Mutational analysis of a minibinder against a TraR/DksA family regulator

The target was a TraR/DksA family transcriptional regulator from Micromonosporaceae.

Target sequence: MSTELQGRNTSEWIEQARVQLADQLDMHRAQLTELTDDTGDPRDAHTQAALIVAARRGYDQAVEALARIAEGRYGRCDKCGGDIPRERLEILPHARYCVPCTS

Starting binder sequence: NKDKKQKIILKAYRLFKIIIKILYDIIKKLASKNGKNSKRTPIIGNIILEQAKEAFDKFLARLFNAQ

Backbone model:
Amino acid sequence: MSTELQGRNTSEWIEQARVQLADQLDMHRAQLTELTDDTGDPRDAHTQAALIVAARRGYDQAVEALARIAEGRYGRCDKCGGDIPRERLEILPHARYCVPCTS
Amino acid sequence: NKDKKQKIILKAYRLFKIIIKILYDIIKKLASKNGKNSKRTPIIGNIILEQAKEAFDKFLARLFNAQ
């Protein structure tokens, strides 16, 4: 009972994370398309560049997190191998470290 | 103690998720009401929210690891 329930719950939350990350990937792709449109005010150039950098970072983080799901490593700390809390992954689905290992 | 600290930290993530959802909904409403820059307002708002999530996480990690 608990093993099958535990395995099923793990699969469900990881699949929810995969869908969320795929949506984030699409969102960041759309942001990059909109931000790199050739219509731009020169006065906003430094702000525009900062927004592009931020959107690119989000895109790359989603790609890496999706790769971690495909490799069966999602939700495990890269330093200690412990579990990353689901509550943290709901806020930062790209998190690679548990809270103790983050600093 | 460590178990209490961890429970408080997990509750903080749950509360922050609720706050982020509320802020996201407010940003969407302001973008639709304000016709100017309607495409850019949600982009800027979403990026700011992502940065706020990372700052919040860093803050909680410091509190958990502080000695």

All structures and outcomes described here were computed, and none was confirmed by experiment.

The first design introduced Y13V/R14S into the binder's first helix. Y13 had packed against target E87, R88 and I91 and hydrogen-bonded to R88, while R14 had formed a salt bridge with E87. With these mutations, the binder was predicted to bind far worse. No reliable complex was obtained, perhaps because two short side chains could replace neither the ring's packing nor the charge pair.

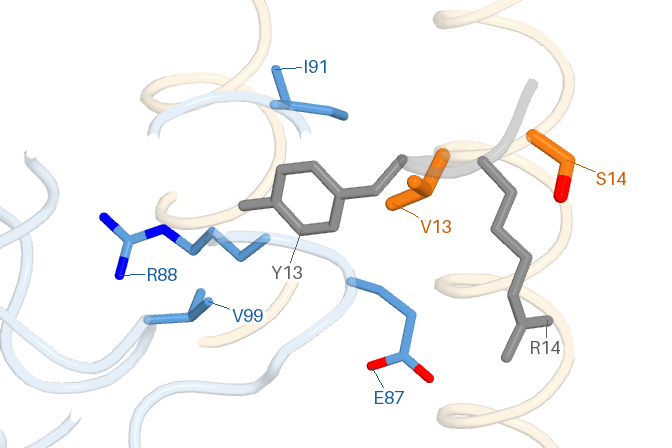
Y13V/R14S beside target E87, R88, I91 and V99, with old side chains in gray, new ones in orange and target residues in blue. Only one of the repeated predictions is pictured each time, with dashes for its possible hydrogen bonds; the text counts only contacts that most of the models share.

K4E reversed a charge near the binder's N-terminus, where the lysine had made no lasting contact with the target. Relative to the starting design, the variant was predicted to be an equally good binder. The glutamate also stayed clear of the target, which probably explained the indifference to charge. K4 was retained.

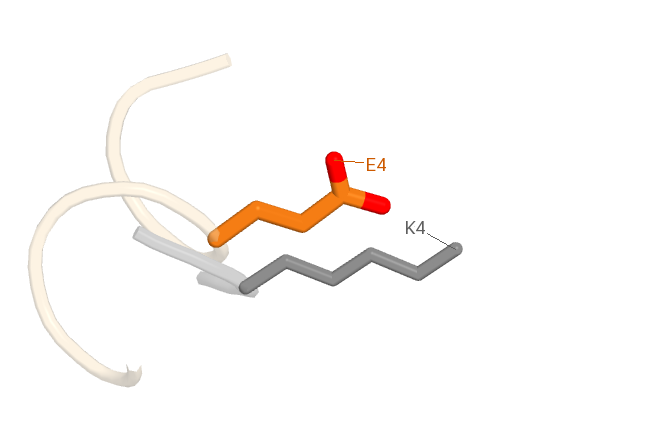
K4E, with no target residue near enough to draw.

Y13W enlarged the aromatic side chain that lay against target E87, R88 and I91. In silico, this looked like a loss of affinity. Tryptophan packed on R88 and I91 and reached V99, but lacked the E87 contact and the hydrogen bond to R88. Binder K53 gained a hydrogen bond to the I91 backbone, yet the wider ring apparently could not make up for the tyrosine's particular fit.

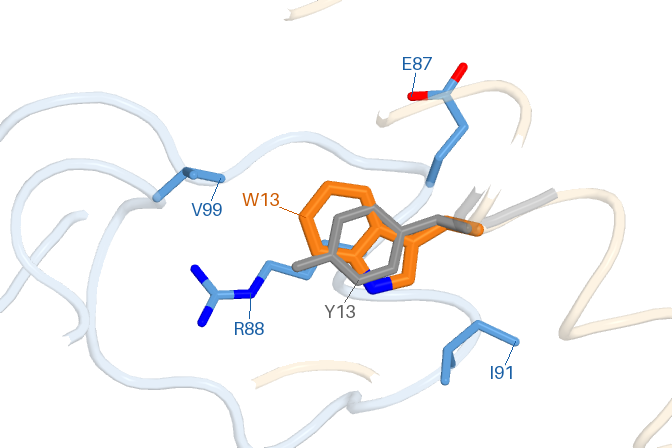
Y13W with target E87, R88, I91 and V99.

F16I/N65P altered both helices. Binder F16 had rested on target I91, and N65 had packed on P100 and hydrogen-bonded to S103. When both were replaced, predicted binding was weaker. I16 still met I91, but P65 only grazed P100, and binder F64 lost its contact with that residue. Proline lacks an amide side chain and may have distorted the end of the helix, although its effect was not separated from that of F16I.

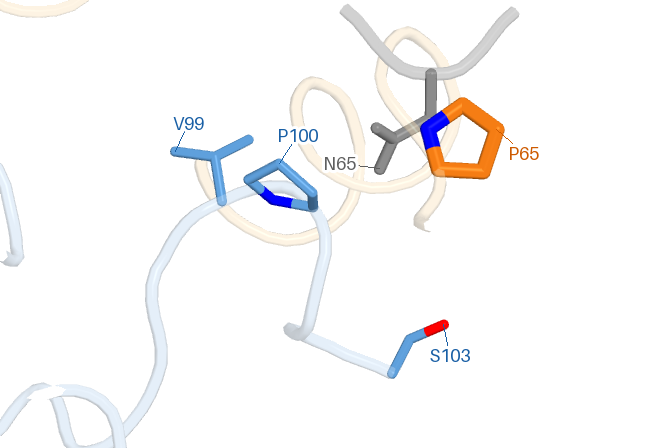
N65P with target V99, P100 and S103.

K53Y placed a ring in the second helix, where the lysine had packed against target I91. Compared with the starting design, this variant was predicted to be a much weaker binder. Y53 still touched I91, binder E50 gained a hydrogen bond to target H28, and binder F16 and K39 lost their contacts with I91 and E34, respectively. These shifts did not readily explain so large a decline, though the ring may have been too bulky.

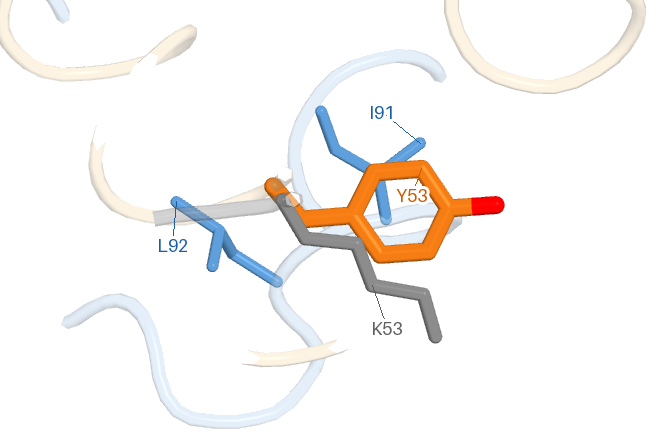
K53Y with target I91 and L92.

The next design carried L10H/N65Q. Binder L10 had packed on target P85 and E87, and N65 had engaged P100 and S103. The computed result was a large drop in affinity. H10 kept P85 and hydrogen-bonded to E87, while binder R14 lost its salt bridge to that glutamate. Q65 exchanged the asparagine's contacts for a hydrogen bond to the target's T102 backbone. Histidine may have competed with R14 for E87, but either mutation could have been responsible.

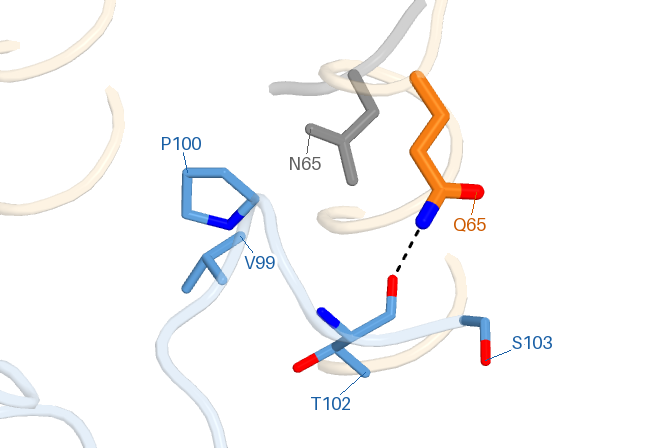
N65Q with target V99, P100, T102 and S103.

Y24I replaced a first-helix tyrosine that had no persistent partner on the target. With this mutation, the binder was expected to bind equally well. Isoleucine likewise remained outside the interface, suggesting that the ring was dispensable for recognition. The starting sequence remained the best design so far.

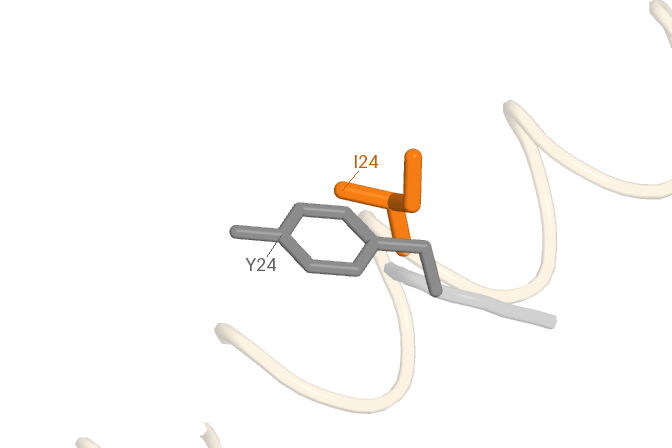
Y24I, with no target residue within drawing range.

Y13Q substituted a flexible amide for the ring that contacted target E87, R88 and I91. Against the starting design, the variant was predicted to be the weaker binder. Glutamine reached R88 and I91 but, like tryptophan, lost both E87 and the hydrogen bond, and binder L10 came away from target P85. A polar tip alone evidently did not reproduce what tyrosine supplied.

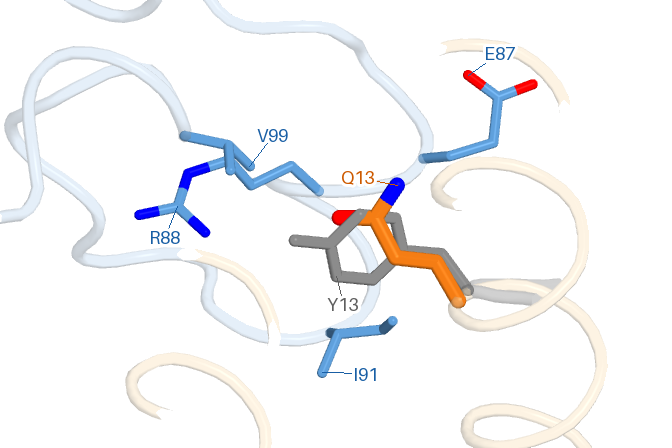
Y13Q with target E87, R88, I91 and V99.

K53I exchanged the lysine lying against target I91 for a branched hydrocarbon. In the model, this appeared to strengthen binding, and it became the best design so far. I53 packed on I91, joined by binder I20 and F56, while F16 withdrew. Binder E50 hydrogen-bonded to target H28, but it had also done so with K53Y. The likelier explanation was that a compact nonpolar side chain allowed a hydrophobic cluster to close around I91, as neither lysine nor tyrosine had.

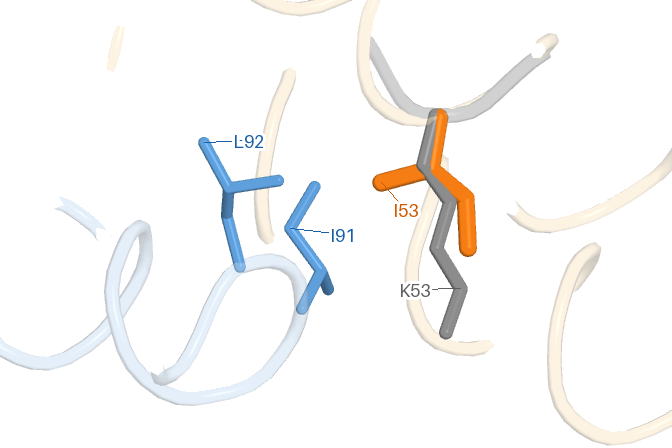
K53I with target I91 and L92.

I43P/R62A was then introduced into the second helix. Binder I43 had packed against target Q31, E34 and L35, whereas R62 had no regular contact. With this pair, the binder was predicted to bind worse than the best design so far. P43 merely brushed Q31, and A62 remained out of contact. Lost packing and proline's tendency to disrupt helices made I43P the more plausible cause, although it was not tested alone.

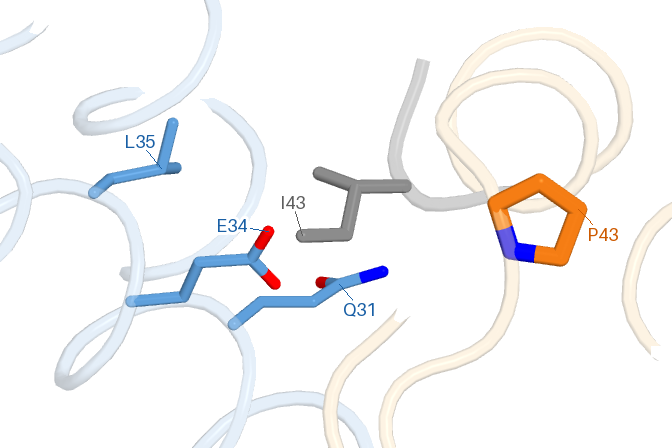
I43P with target Q31, E34 and L35.

F16A removed a binder ring that by now made only glancing contact with target I91. Versus the best design so far, this was predicted to be the stronger binder, and it was carried forward together with K53I. Alanine was equally marginal to I91, so the contacts did not account for the gain. Relief of crowding beside the hydrophobic cluster and alanine's preference for helices were both possibilities.

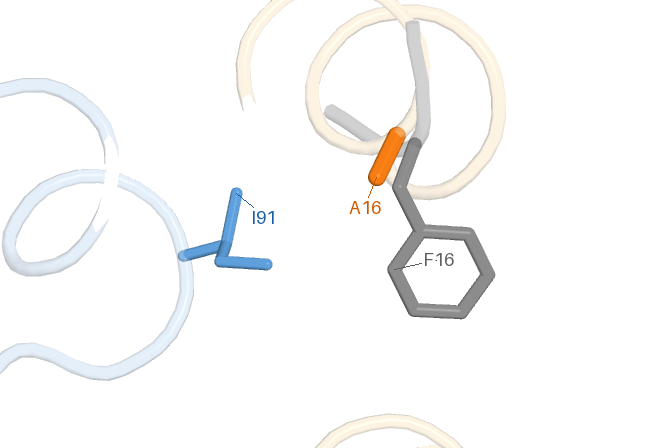
F16A with target I91.

I44L/N65E changed two separate contacts. Binder I44 had packed on target L51, while N65 at this stage packed on P100 and hydrogen-bonded to the backbone of V99 and T102. Evaluated computationally, the pair looked like a step down in affinity. L44 scarcely reached L51, and E65 scarcely reached P100. Leucine branches differently from isoleucine, and a glutamate side chain cannot donate hydrogen bonds to backbone carbonyls, so both may have contributed.

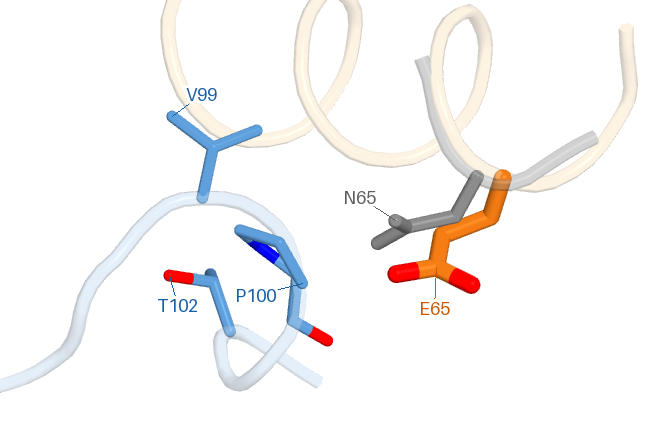
N65E with target V99, P100 and T102.

Y13K/R14E replaced the binder tyrosine packed on target E87, R88 and I91 and the arginine paired with E87. Once these mutations were made, predicted binding was far worse, and the model found no dependable binding mode. In the previous arrangement, K13 would have lain near target R88 and E14 near E87, so repulsion between like charges could have compounded the loss of the ring.

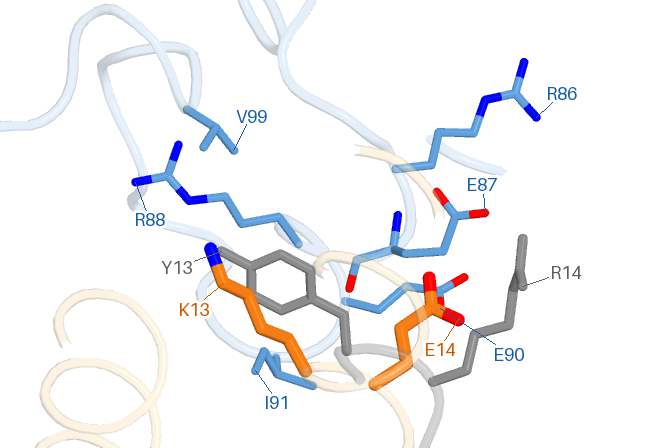
Y13K/R14E superimposed on the earlier design's pose, with target R86, E87, R88, E90, I91 and V99.

Q6M/F64Y modified positions near the two ends of the binder. Q6 had made no stable contact, and F64 had packed on target V99 and P100. Relative to the best design so far, the variant was predicted to bind more strongly, and both mutations were kept. M6 packed on V99, while Y64 preserved both contacts of the phenylalanine. Additional nonpolar cover for V99 was a reasonable explanation, but the gain could be credited only to the pair.

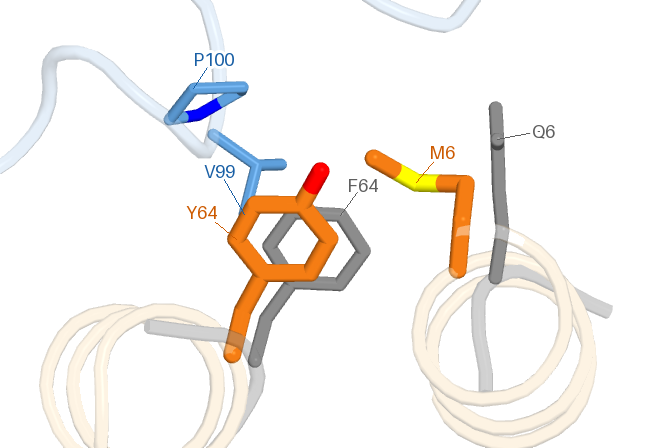
Q6M/F64Y with target V99 and P100.

M6Y/Y64I revisited those positions, where the methionine contacted target V99 and the tyrosine spanned V99 and P100. In silico, this appeared to weaken binding. Y6 left V99 and only skimmed target P85, while I64 held V99 but lost P100. Binder N65 gained a hydrogen bond to the P100 backbone, which apparently did not offset the thinner packing.

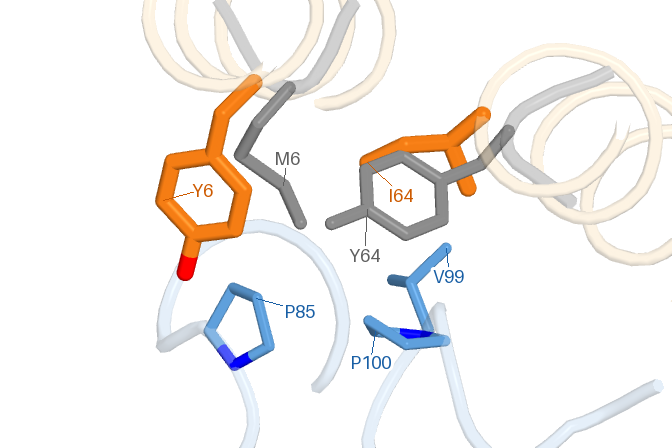
M6Y/Y64I with target P85, V99 and P100.

Y13K was next examined alone, removing the ring's packing on target E87, R88 and I91 and its hydrogen bond to R88. With this single mutation, the binder was expected to bind far worse. Again no credible complex emerged, so lysine here was sufficient for the collapse even with binder R14 intact. A positive charge beside R88, in place of the ring, was the probable cause.

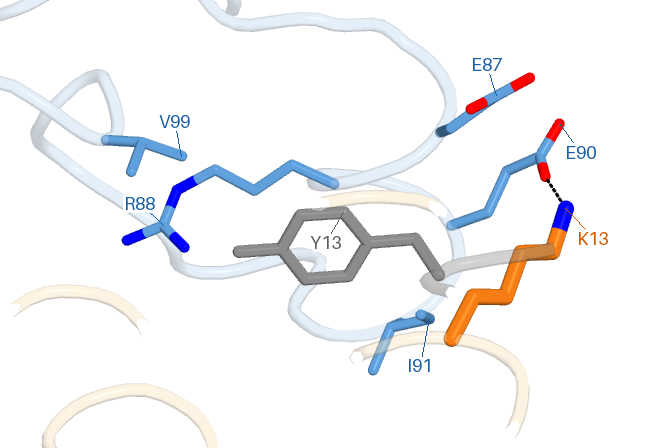
Y13K with target E87, R88, E90, I91 and V99.

D57W replaced a second-helix aspartate that packed on target R88 and L92 and formed a salt bridge with R88. Compared with the best design so far, the variant was predicted to be much the weaker binder. W57 packed on I91 and L92 but abandoned R88. Binder K58 came close to the like-charged target R57, and contacts with target M27, A54 and E90 were lost. The bulky ring seemed to have shifted the binder as well as removing a charge pair.

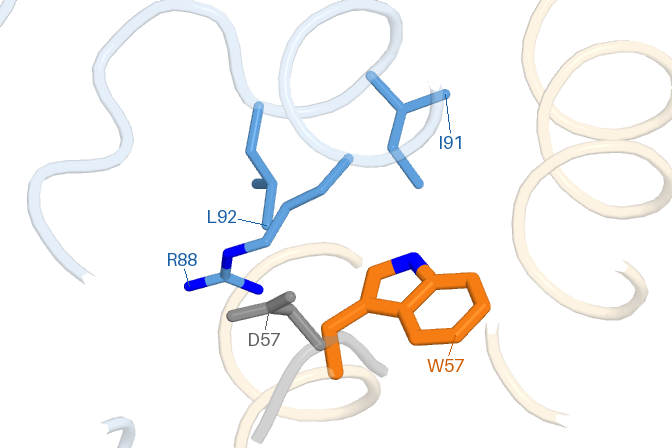
D57W with target R88, I91 and L92.

G35K added a charged side chain to the loop between the binder's helices, where glycine had not engaged the target. The modelled affinity was essentially unchanged. Lysine found no partner either, presumably because this position lay away from the target surface, and the mutation was not adopted.

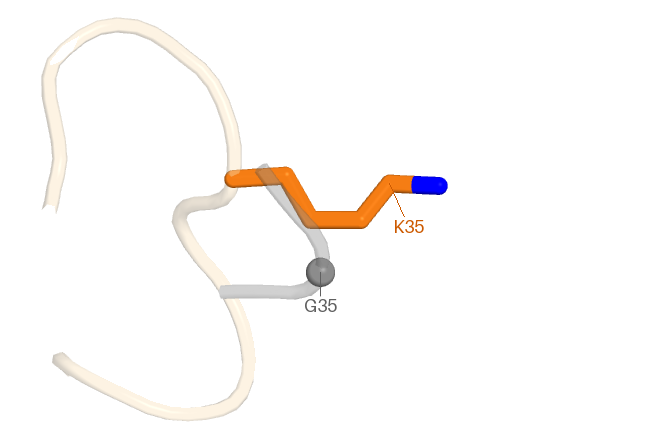
G35K, with no target residue close enough to show.

S32A/K58Q altered one residue in each binder helix, neither of which had maintained contact with the target. With both mutations, the binder was predicted to bind about as well as before. A32 stayed out of the interface, and Q58 touched target T102 and S103 only faintly, probably too little to matter. Neither was retained.

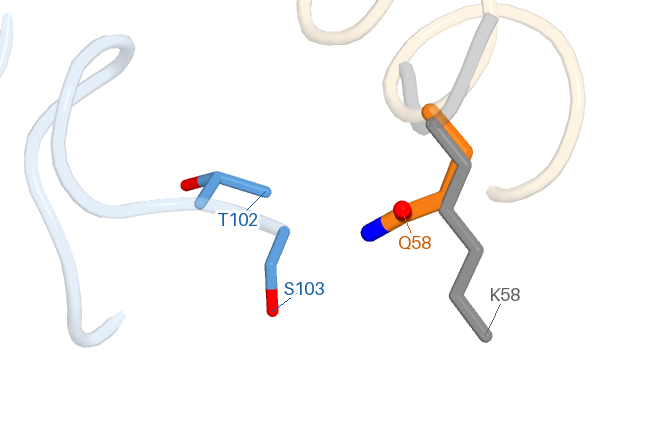
K58Q with target T102 and S103.

The best design overall therefore carried Q6M/F16A/K53I/F64Y. It was predicted to bind far better than the starting design, with a confidently modelled interface.

Final binder sequence: NKDKKMKIILKAYRLAKIIIKILYDIIKKLASKNGKNSKRTPIIGNIILEQAIEAFDKFLARLYNAQ

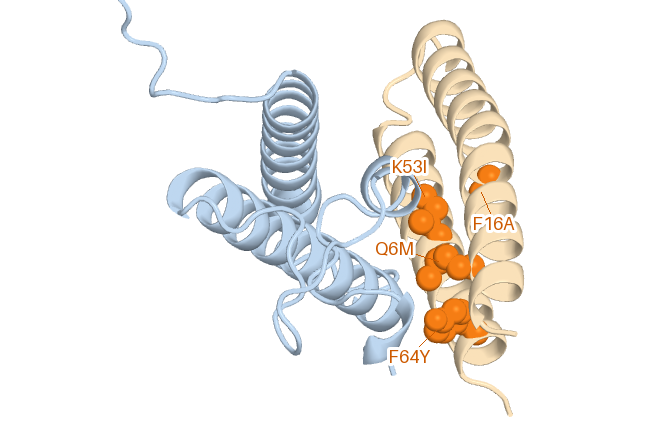
The final complex, with the target in pale blue, the binder in pale orange and side chains that differ from the start as orange spheres.

Taken together, the predictions favored a binder that held target E87, R88 and I91 with complementary shape and charge. Tyrosine at binder position 13 was preferred to every alternative tried, probably because it packed on all three residues while offering R88 a hydrogen bond. Around it, binder D57 paired with R88, R14 with E87 and K17 with E90, and L10 covered P85. Target I91 appeared to suit a close nonpolar cluster of binder I20, I53 and F56, with a small residue at position 16.

On either side, the predictions favored methionine at binder position 6 together with tyrosine at 64 over target V99 and P100, and an asparagine at 65 that could bond to the nearby backbone. Binder I43, I44 and I47 supplied branched hydrophobic packing against target L35, L51 and A54, although the evidence for 43, 44 and 65 came only from paired mutations and 47 was never varied. The models argued most strongly against lysine at 13 and large rings at 53 or 57, and more tentatively against histidine at 10 and proline in the second helix. The substitutions tried at binder positions 4, 24, 32, 35 and 58 made little predicted difference.